# Nanobody mutations at a helix and strand site on a DUF503 protein

This site on a bacterial DUF503 domain-containing protein poses a mixed chemical problem. A strand offers backbone hydrogen bonds, but its side chains are a patchwork of hydrophobic and acidic groups, and the neighbouring helix carries charges of both signs. No binder described here has been made or assayed; all structures and binding effects are computed predictions.

Target: MTAVGLLTVDLQIPGSRSLKSKRKVVKSIVARLRQRFNVAVAEVDYLDKWQRCLIGVSAVSNDARHVDSQLRKALDSIEGMGLAVILDFEIEIL

Starting nanobody: QVQLQESGGGTVQPGGSLKLSCSAAPELTLSEYSVGWFRQAPGQEREFVAGILWPGGTTYYADSVKGRFTISRDNAMNAVYLQMNSVKAEDTAVYYCAASRNGRLRDRIELIDYWGQGTQVTVSS

Here is the predicted structure of the unmutated complex.
Amino acid sequence: MTAVGLLTVDLQIPGSRSLKSKRKVVKSIVARLRQRFNVAVAEVDYLDKWQRCLIGVSAVSNDARHVDSQLRKALDSIEGMGLAVILDFEIEIL
Amino acid sequence: QVQLQESGGGTVQPGGSLKLSCSAAPELTLSEYSVGWFRQAPGQEREFVAGILWPGGTTYYADSVKGRFTISRDNAMNAVYLQMNSVKAEDTAVYYCAASRNGRLRDRIELIDYWGQGTQVTVSS
Repeated sequence: MTAVGLLTVDLQIPGSRSLKSKRKVVKSIVARLRQRFNVAVAEVDYLDKWQRCLIGVSAVSNDARHVDSQLRKALDSIEGMGLAVILDFEIEIL
Repeated sequence: QVQLQESGGGTVQPGGSLKLSCSAAPELTLSEYSVGWFRQAPGQEREFVAGILWPGGTTYYADSVKGRFTISRDNAMNAVYLQMNSVKAEDTAVYYCAASRNGRLRDRIELIDYWGQGTQVTVSS
């Protein structure tokens, strides 16, 4: 049975003083997630904010537990990068 | 089966302090959850008090308790604590521990996976 999950992560990027510097951090996060996980990733809100972004991450598999596990590993990876502060998140299995 | 157990409730005078504890069963690893405290006074809806986010450990508080209450987590003890200082009569309530596999608890009471049974805190004047 096809399982799909969506992770939404609300991030603060302290010390960013321009959209250019924020986007550099966001691009790094997005690239690292795509490299390590089989997920689709995008910045989905706060595009005009210098120190905030909302990142969407989706995964698909034949097993909902695997989808949940992969999204949680992706979330933990964002924390481990040390590039941003996680303000909030939500995981929904569709 | 009881998965979260609160303790430390009791009677305290206004201006006093009290520390609540929330311990989890061994099969429930609290360090993988967003954990927090809610409270409910008679005739009122259950309201958010304080939370600690997984991952990262960001803490957040209801406006009514900021500066007076502190939430903390002890992963070795598989426990979460609420230090209540400068208590007021309005803090009188049953305090519940809550755990969620999702983020912040404040606006997501329906997403909470585990609740404790509650511990009474009474601030007597």

Numbering is sequential along each chain and follows no antibody scheme. At the start, the binder's CDR2 residues Leu53, Trp54 and Pro55 cover a patch around target Leu75, Ile86 and Phe89, while CDR3 follows the strand and reaches the helix. Each design mutates the incumbent, the best binder so far, and is compared with it.

## Threonine 58 to tryptophan, arginine 101 to tryptophan

Binder Thr58 hydrogen-bonds to the backbone of target Ile86. Arg101 forms a salt bridge with target Asp68 and packs and hydrogen-bonds against Arg72, despite their like charges. If both become tryptophan, binding is likely to be much poorer. No reliable pose emerges; two bulky rings may fit these polar positions badly.

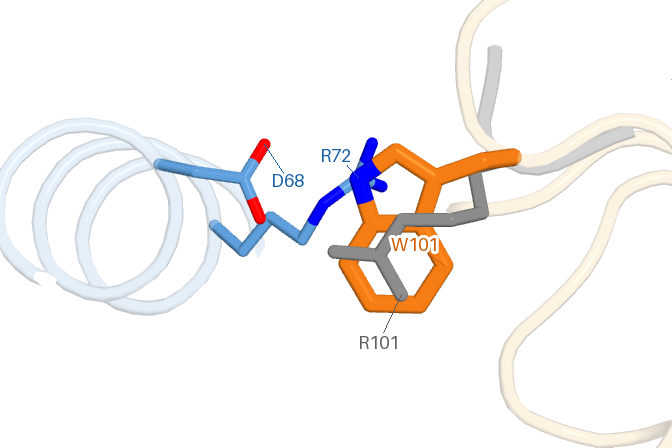
Arginine 101 to tryptophan, overlaid on the earlier pose near target Asp68 and Arg72, with the old side chain gray, the new one orange and target residues blue. Here and below, any dashes link polar atoms that lie close in one sampled model; only those that persist from model to model count as bonds in the text.

## Arginine 101 to glutamate, glycine 103 to arginine

Arg101 bridges to target Asp68, and Gly103 pairs backbone to backbone with target Phe89. With these mutations included, the binder is predicted to underperform the incumbent badly. Its placement is uncertain. Glutamate could repel Asp68, and a side chain at 103 could obstruct the pairing.

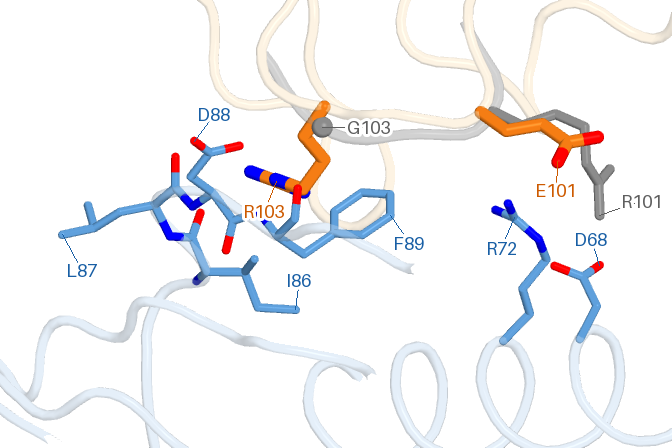
Arginine 101 to glutamate and glycine 103 to arginine, overlaid on the earlier pose near target Asp68, Arg72 and Phe89.

## Arginine 101 to glutamine, asparagine 102 to arginine

Beside Arg101 and its helix contacts, Asn102 rests on target Glu90 and hydrogen-bonds to the Ile91 backbone. These mutations are expected to weaken the complex greatly. The model settles on no pose, leaving the cause open.

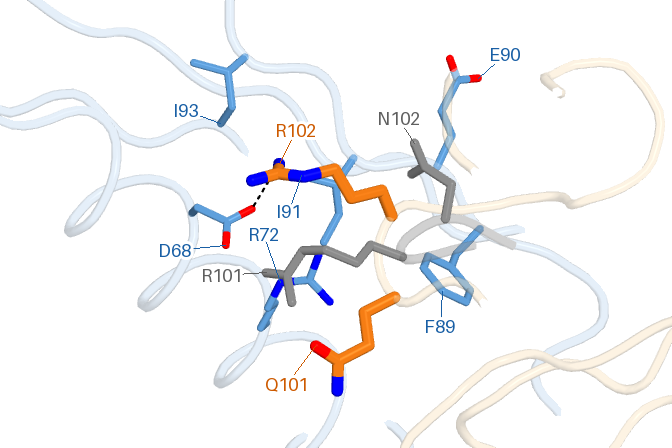
Arginine 101 to glutamine and asparagine 102 to arginine, with target Asp68, Arg72, Glu90 and Ile91.

## Glycine 56 to asparagine, arginine 104 to tryptophan

Gly56 grazes target Glu79, while Arg104 hydrogen-bonds to target Leu87 and Asp88 and packs on the latter. Introducing these mutations lowers predicted binding. Asn56 packs on Glu79 and bonds to the Ile86 backbone, but binder Thr58 loses its own bond there. Trp104 holds only Asp88, and removing a positive charge probably suits this acidic strand poorly.

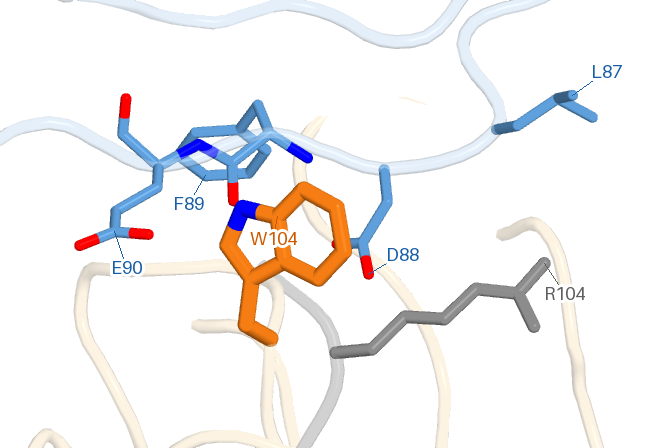
Arginine 104 to tryptophan, with target Leu87, Asp88 and Glu90.

## Proline 55 to valine, glutamate 110 to aspartate

Pro55 packs on target Leu75, Glu79, Ile86 and Phe89; Glu110 has no lasting contact. Computed affinity following these mutations turns out higher, and this design becomes the incumbent.

Val55 touches the same four residues, and Asp110 stays off the target. In CDR3, Arg108 gives up target Asp88 and Phe89, and Arg104 releases Leu87. Both arginines now form salt bridges with target Glu90, on which binder Leu111 also packs. Valine may fit the patch better, or the rearranged loop may account for the gain.

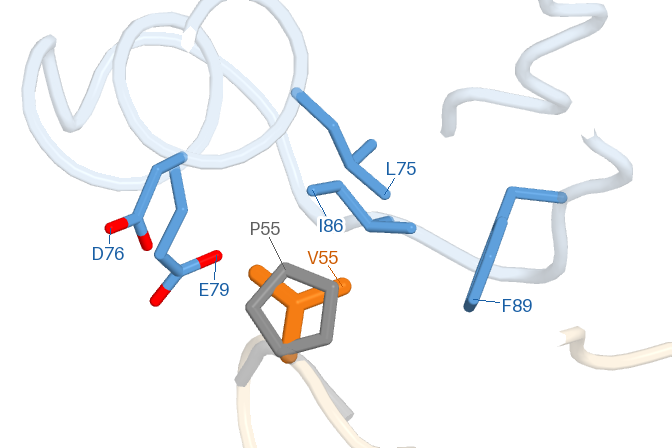
Proline 55 to valine, with target Leu75, Glu79, Ile86 and Phe89.

## Threonine 58 to serine, arginine 108 to isoleucine

Thr58 bonds to the target Ile86 backbone, and Arg108 bridges to target Glu90. Given these mutations, predicted binding drops sharply. Ser58 only brushes Ile86, and Ile108 leaves the interface. Binder Arg104 and Leu111 also lose Glu90, suggesting that the contacts around this acid support one another.

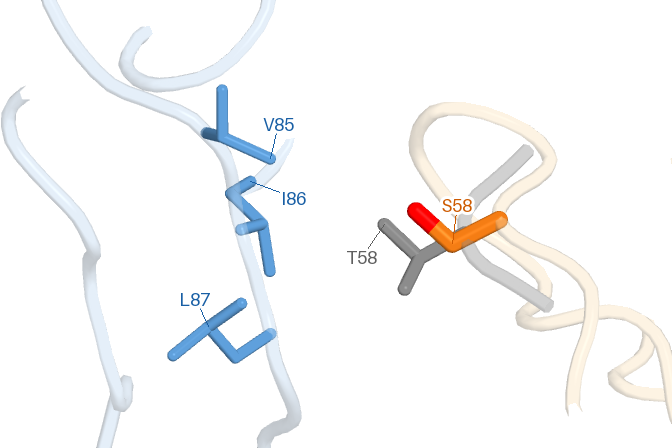
Threonine 58 to serine, with target Val85, Ile86 and Leu87.

## Tyrosine 60 to threonine, arginine 104 to tryptophan

Tyr60 packs on target Leu87 and bonds to its backbone; Arg104 engages target Asp88 and Glu90. If these mutations are made, binding is likely to be far poorer. Thr60 seems too short to reach the strand. Trp104 keeps its backbone bond to Asp88 but cannot replace the salt bridge.

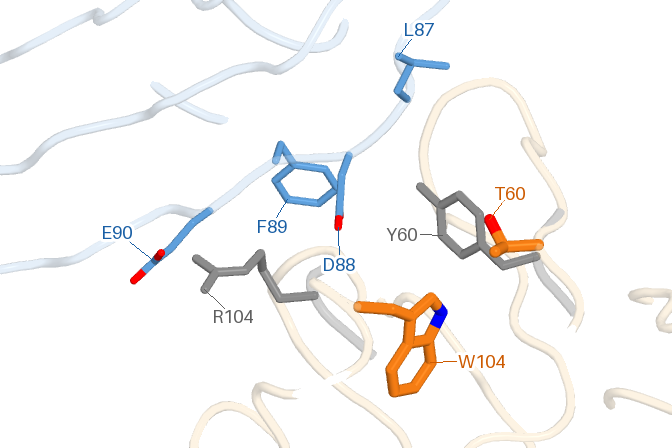
Tyrosine 60 to threonine and arginine 104 to tryptophan, with target Leu87, Asp88 and Glu90.

## Asparagine 102 to serine, aspartate 110 to glutamate

Asn102 touches target Glu90 and Ile91, while Asp110 has no steady partner. As long as both mutations are present, the binder is expected to trail the incumbent widely. Ser102 keeps the Ile91 bond but loses the Glu90 packing, and Glu110 stays clear. So small a contact change does not fully explain the result.

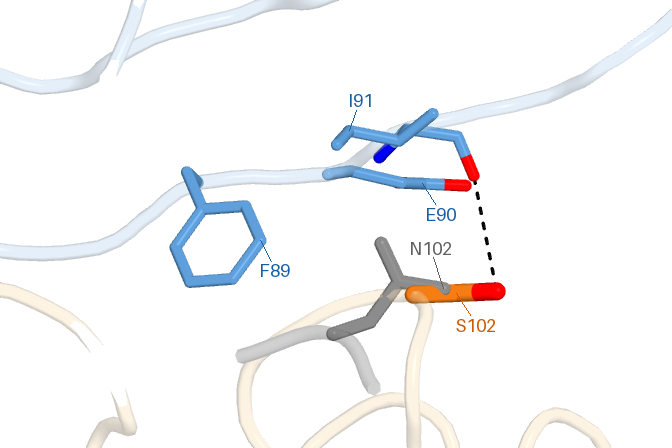
Asparagine 102 to serine, with target Glu90 and Ile91.

## Asparagine 102 to isoleucine, arginine 108 to glutamate

Both original residues meet target Glu90, and Asn102 also bonds to Ile91. The pair of mutations is expected to weaken the complex severely. No dependable pose results. Isoleucine lacks a hydrogen-bonding side chain, and Glu108 would plausibly repel Glu90.

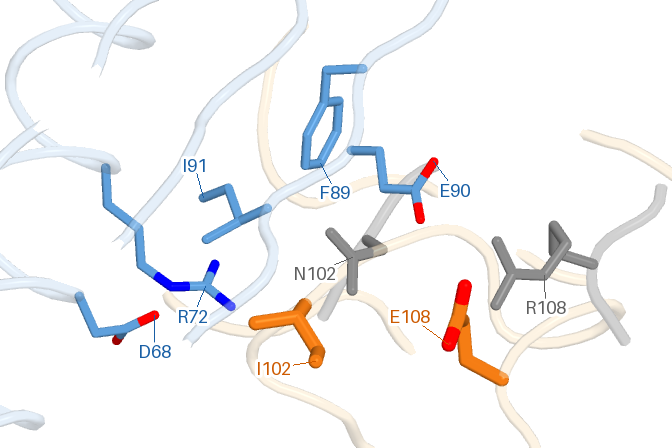
Asparagine 102 to isoleucine and arginine 108 to glutamate, with target Glu90 and Ile91.

## Valine 55 to proline, asparagine 102 to arginine

Val55 covers the hydrophobic patch, and Asn102 sits against target Glu90 and Ile91. Introducing these mutations lowers modelled binding substantially. Pro55 misses target Phe89, and Arg102 pairs with Ile91 through its backbone. Binder Gly103 loses its Phe89 bond and Arg104 switches from Glu90 to Asp88, suggesting a displaced CDR3.

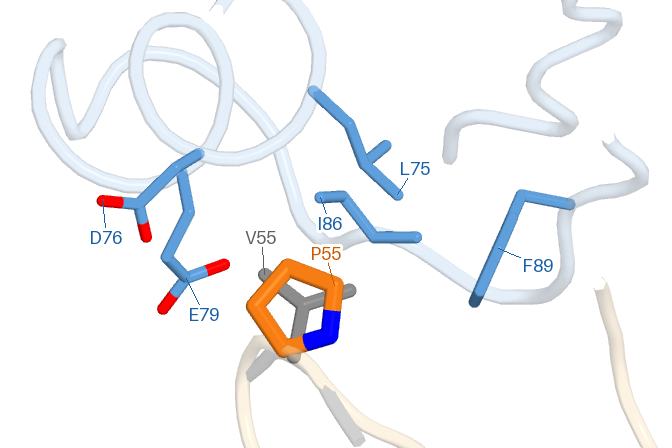
Valine 55 to proline, with target Leu75, Glu79, Ile86 and Phe89.

## Serine 100 to aspartate, asparagine 102 to arginine

Ser100 makes no steady contact; Asn102 holds target Glu90 and Ile91. Predicted affinity following these mutations is much lower. Asp100 finds no partner, while Arg102 bridges to target Asp68 and pairs with Ile91. Binder Gly103 again loses Phe89, and Arg104 loses Glu90 and its backbone bond to Asp88. The new contacts apparently cannot compensate.

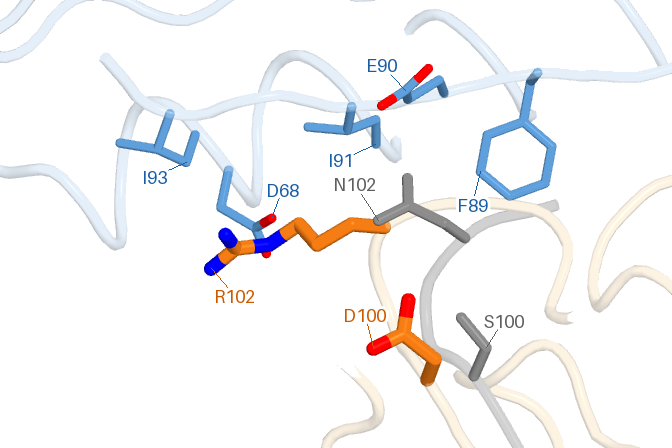
Serine 100 to aspartate and asparagine 102 to arginine, with target Asp68, Glu90 and Ile91.

## Tyrosine 60 to lysine, arginine 101 to threonine

Tyr60 contacts target Leu87, and Arg101 bridges to target Asp68 while lying close to the positive Arg72. Given these mutations, predicted binding rises, and this design becomes the incumbent.

Lys60 keeps the bond to the Leu87 backbone and adds packing and a salt bridge with target Asp88. Thr101 gives up Asp68 but hydrogen-bonds to Arg72 through both backbone and side chain, without the charge repulsion. Either change could supply the gain. The Asp68 bridge appears dispensable, so its loss alone is unlikely to explain the earlier results at 101.

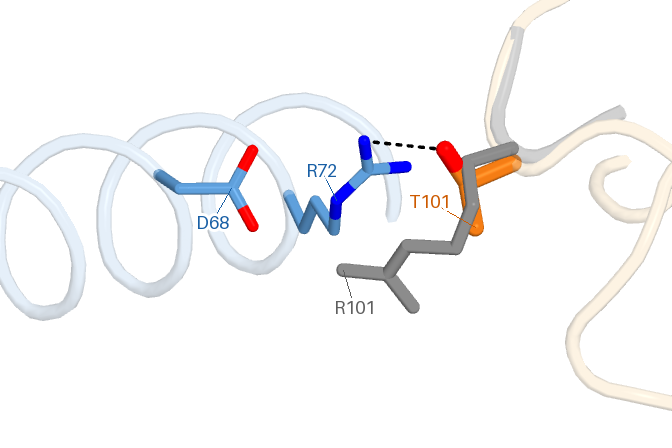
Arginine 101 to threonine, with target Asp68 and Arg72.

## Leucine 53 to tyrosine, lysine 60 to tyrosine

Leu53 packs on target Phe89, and Lys60 holds target Leu87 and Asp88. If both become tyrosine, binding is likely to be much poorer. Tyr53 adds contacts with Leu87, but Tyr60 disengages, and binder Thr58 and Thr101 lose their hydrogen bonds. Two rings may crowd CDR2 and shift the binder.

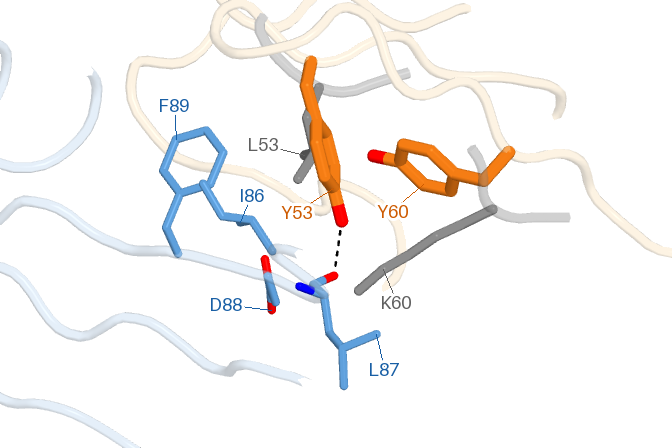
Leucine 53 to tyrosine and lysine 60 to tyrosine, with target Leu87, Asp88 and Phe89.

## Glycine 103 to phenylalanine, leucine 111 to phenylalanine

Gly103 pairs with the target Phe89 backbone, and Leu111 rests on target Glu90. With both mutations included, the binder is predicted to fall far behind the incumbent. It has no convincing pose. As with arginine, a large side chain at 103 may block close approach to the strand.

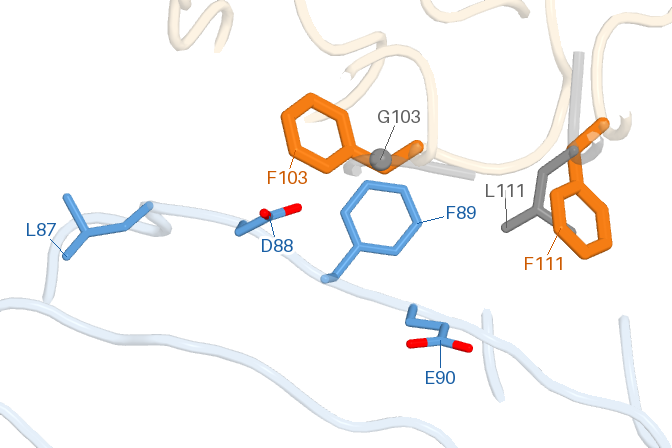
Glycine 103 to phenylalanine and leucine 111 to phenylalanine, with target Phe89 and Glu90.

## Glycine 56 to alanine, threonine 58 to asparagine

Gly56 skims target Glu79; Thr58 bonds to target Ile86 and packs on Leu87. These mutations are expected to weaken the complex greatly. The pose is unresolved, although the loop may depend on glycine's flexibility or threonine's branched shape.

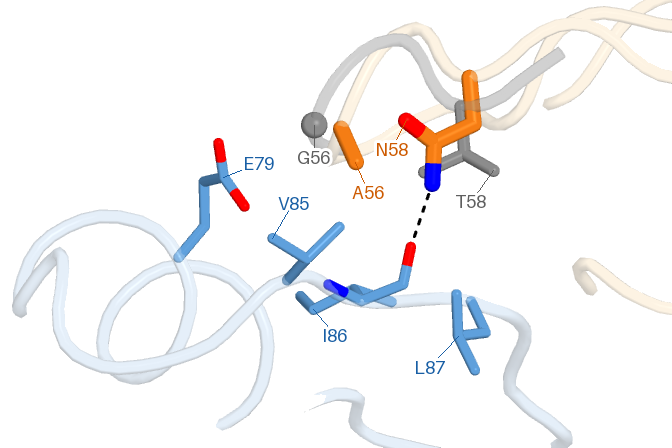
Glycine 56 to alanine and threonine 58 to asparagine, with target Glu79, Ile86 and Leu87.

## Lysine 60 to tyrosine, asparagine 102 to arginine

Lys60 contacts target Leu87 and Asp88, and Asn102 contacts target Glu90 and Ile91. Introducing these mutations lowers predicted binding steeply. Tyr60 makes no lasting contact, and Arg102 again reaches target Asp68. Binder Arg104 abandons Glu90 and replaces Gly103 as the backbone partner of Phe89, suggesting that the loop slips out of register.

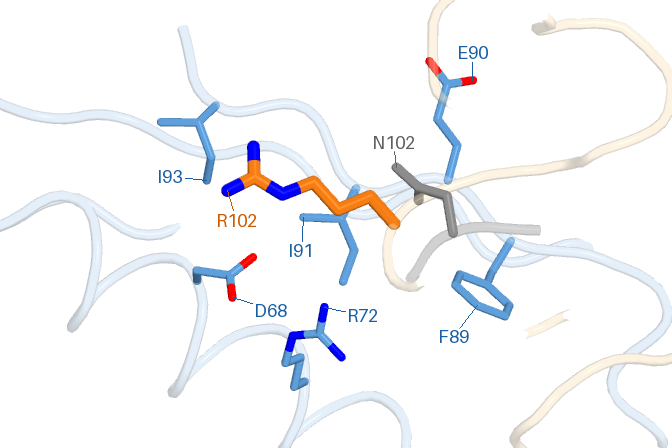
Asparagine 102 to arginine, with target Asp68, Phe89, Glu90 and Ile91.

## Leucine 53 to phenylalanine, asparagine 102 to threonine

Leu53 touches target Phe89, and Asn102 bonds to the target Ile91 backbone. Computed affinity following these mutations turns out lower. Phe53 spreads onto Leu87 and Asp88, while Thr102 bonds to Phe89 instead of Ile91. Binder Thr58 and Thr101 each lose a hydrogen bond, and binder Asp107 approaches the like-charged target Asp88. These costs probably outweigh the added packing.

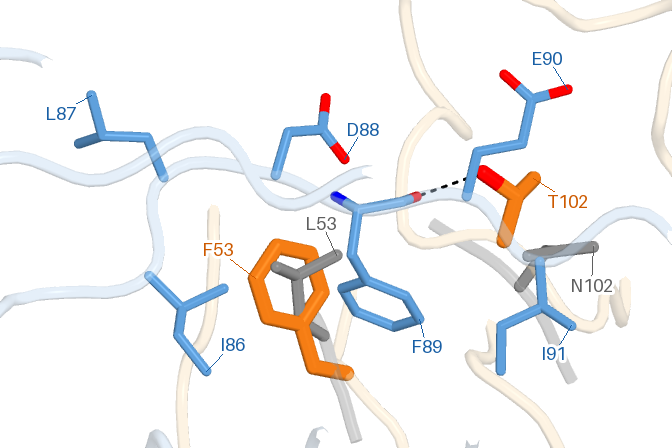
Leucine 53 to phenylalanine and asparagine 102 to threonine, with target Leu87, Asp88, Phe89 and Ile91.

## Lysine 60 to isoleucine, arginine 104 to proline

Lys60 bridges to target Asp88; Arg104 bonds to Asp88 through its backbone and bridges to target Glu90. Given these mutations, predicted binding drops heavily. No credible pose is found. The likely reason is that both positive charges disappear and proline has no backbone NH to donate.

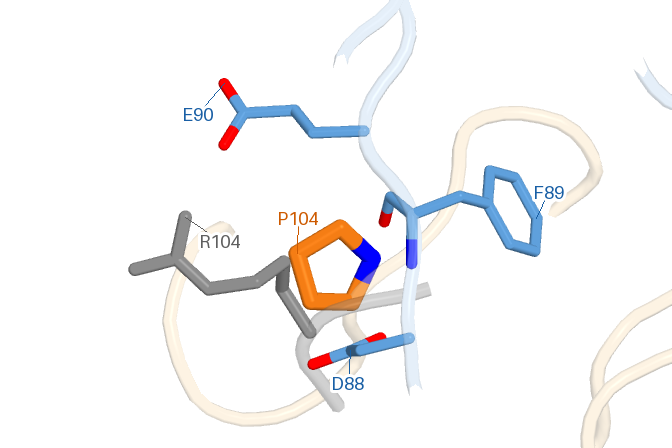
Arginine 104 to proline, with target Asp88, Phe89 and Glu90.

## What the predictions favor

The best design carries proline 55 to valine, tyrosine 60 to lysine, arginine 101 to threonine and glutamate 110 to aspartate. Its interface is modelled with confidence, and it is predicted to bind far better than the starting nanobody.

Final nanobody: QVQLQESGGGTVQPGGSLKLSCSAAPELTLSEYSVGWFRQAPGQEREFVAGILWVGGTTKYADSVKGRFTISRDNAMNAVYLQMNSVKAEDTAVYYCAASTNGRLRDRIDLIDYWGQGTQVTVSS

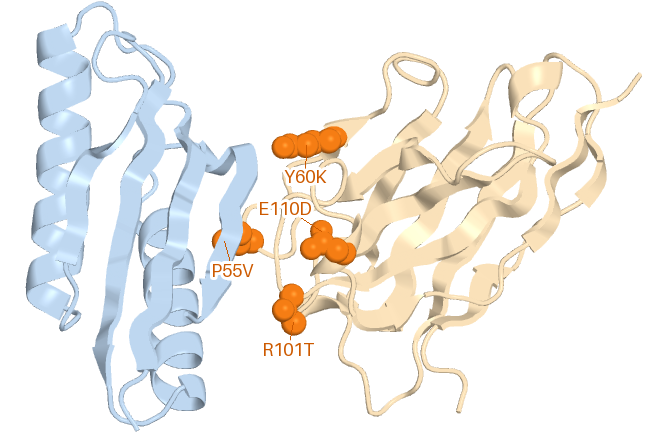
The whole final complex, with the target pale blue, the binder pale orange and side chains that differ from the start as orange spheres.

Because the mutations come in pairs, individual preferences remain inferences. The predictions favor hydrophobic cover of the patch around target Leu75, Ile86 and Phe89 by binder Leu53, Trp54 and Val55. They favor positive side chains facing the strand's acids, with binder Lys60 on Asp88 and Arg104 and Arg108 on Glu90, where Leu111 also packs. Opposite target Arg72, they favor a small, neutral hydrogen-bonding residue such as Thr101.

Binder Thr58, Lys60, Asn102 and Gly103 secure the target backbone at Ile86, Leu87, Ile91 and Phe89, respectively. The predictions argue against aromatic rings at 53, large side chains at 103, replacing Thr58, and removing the charges at 60, 104 or 108. They also disfavor arginine at 102, whose new contacts come with a loss of the loop's original pairing along the strand.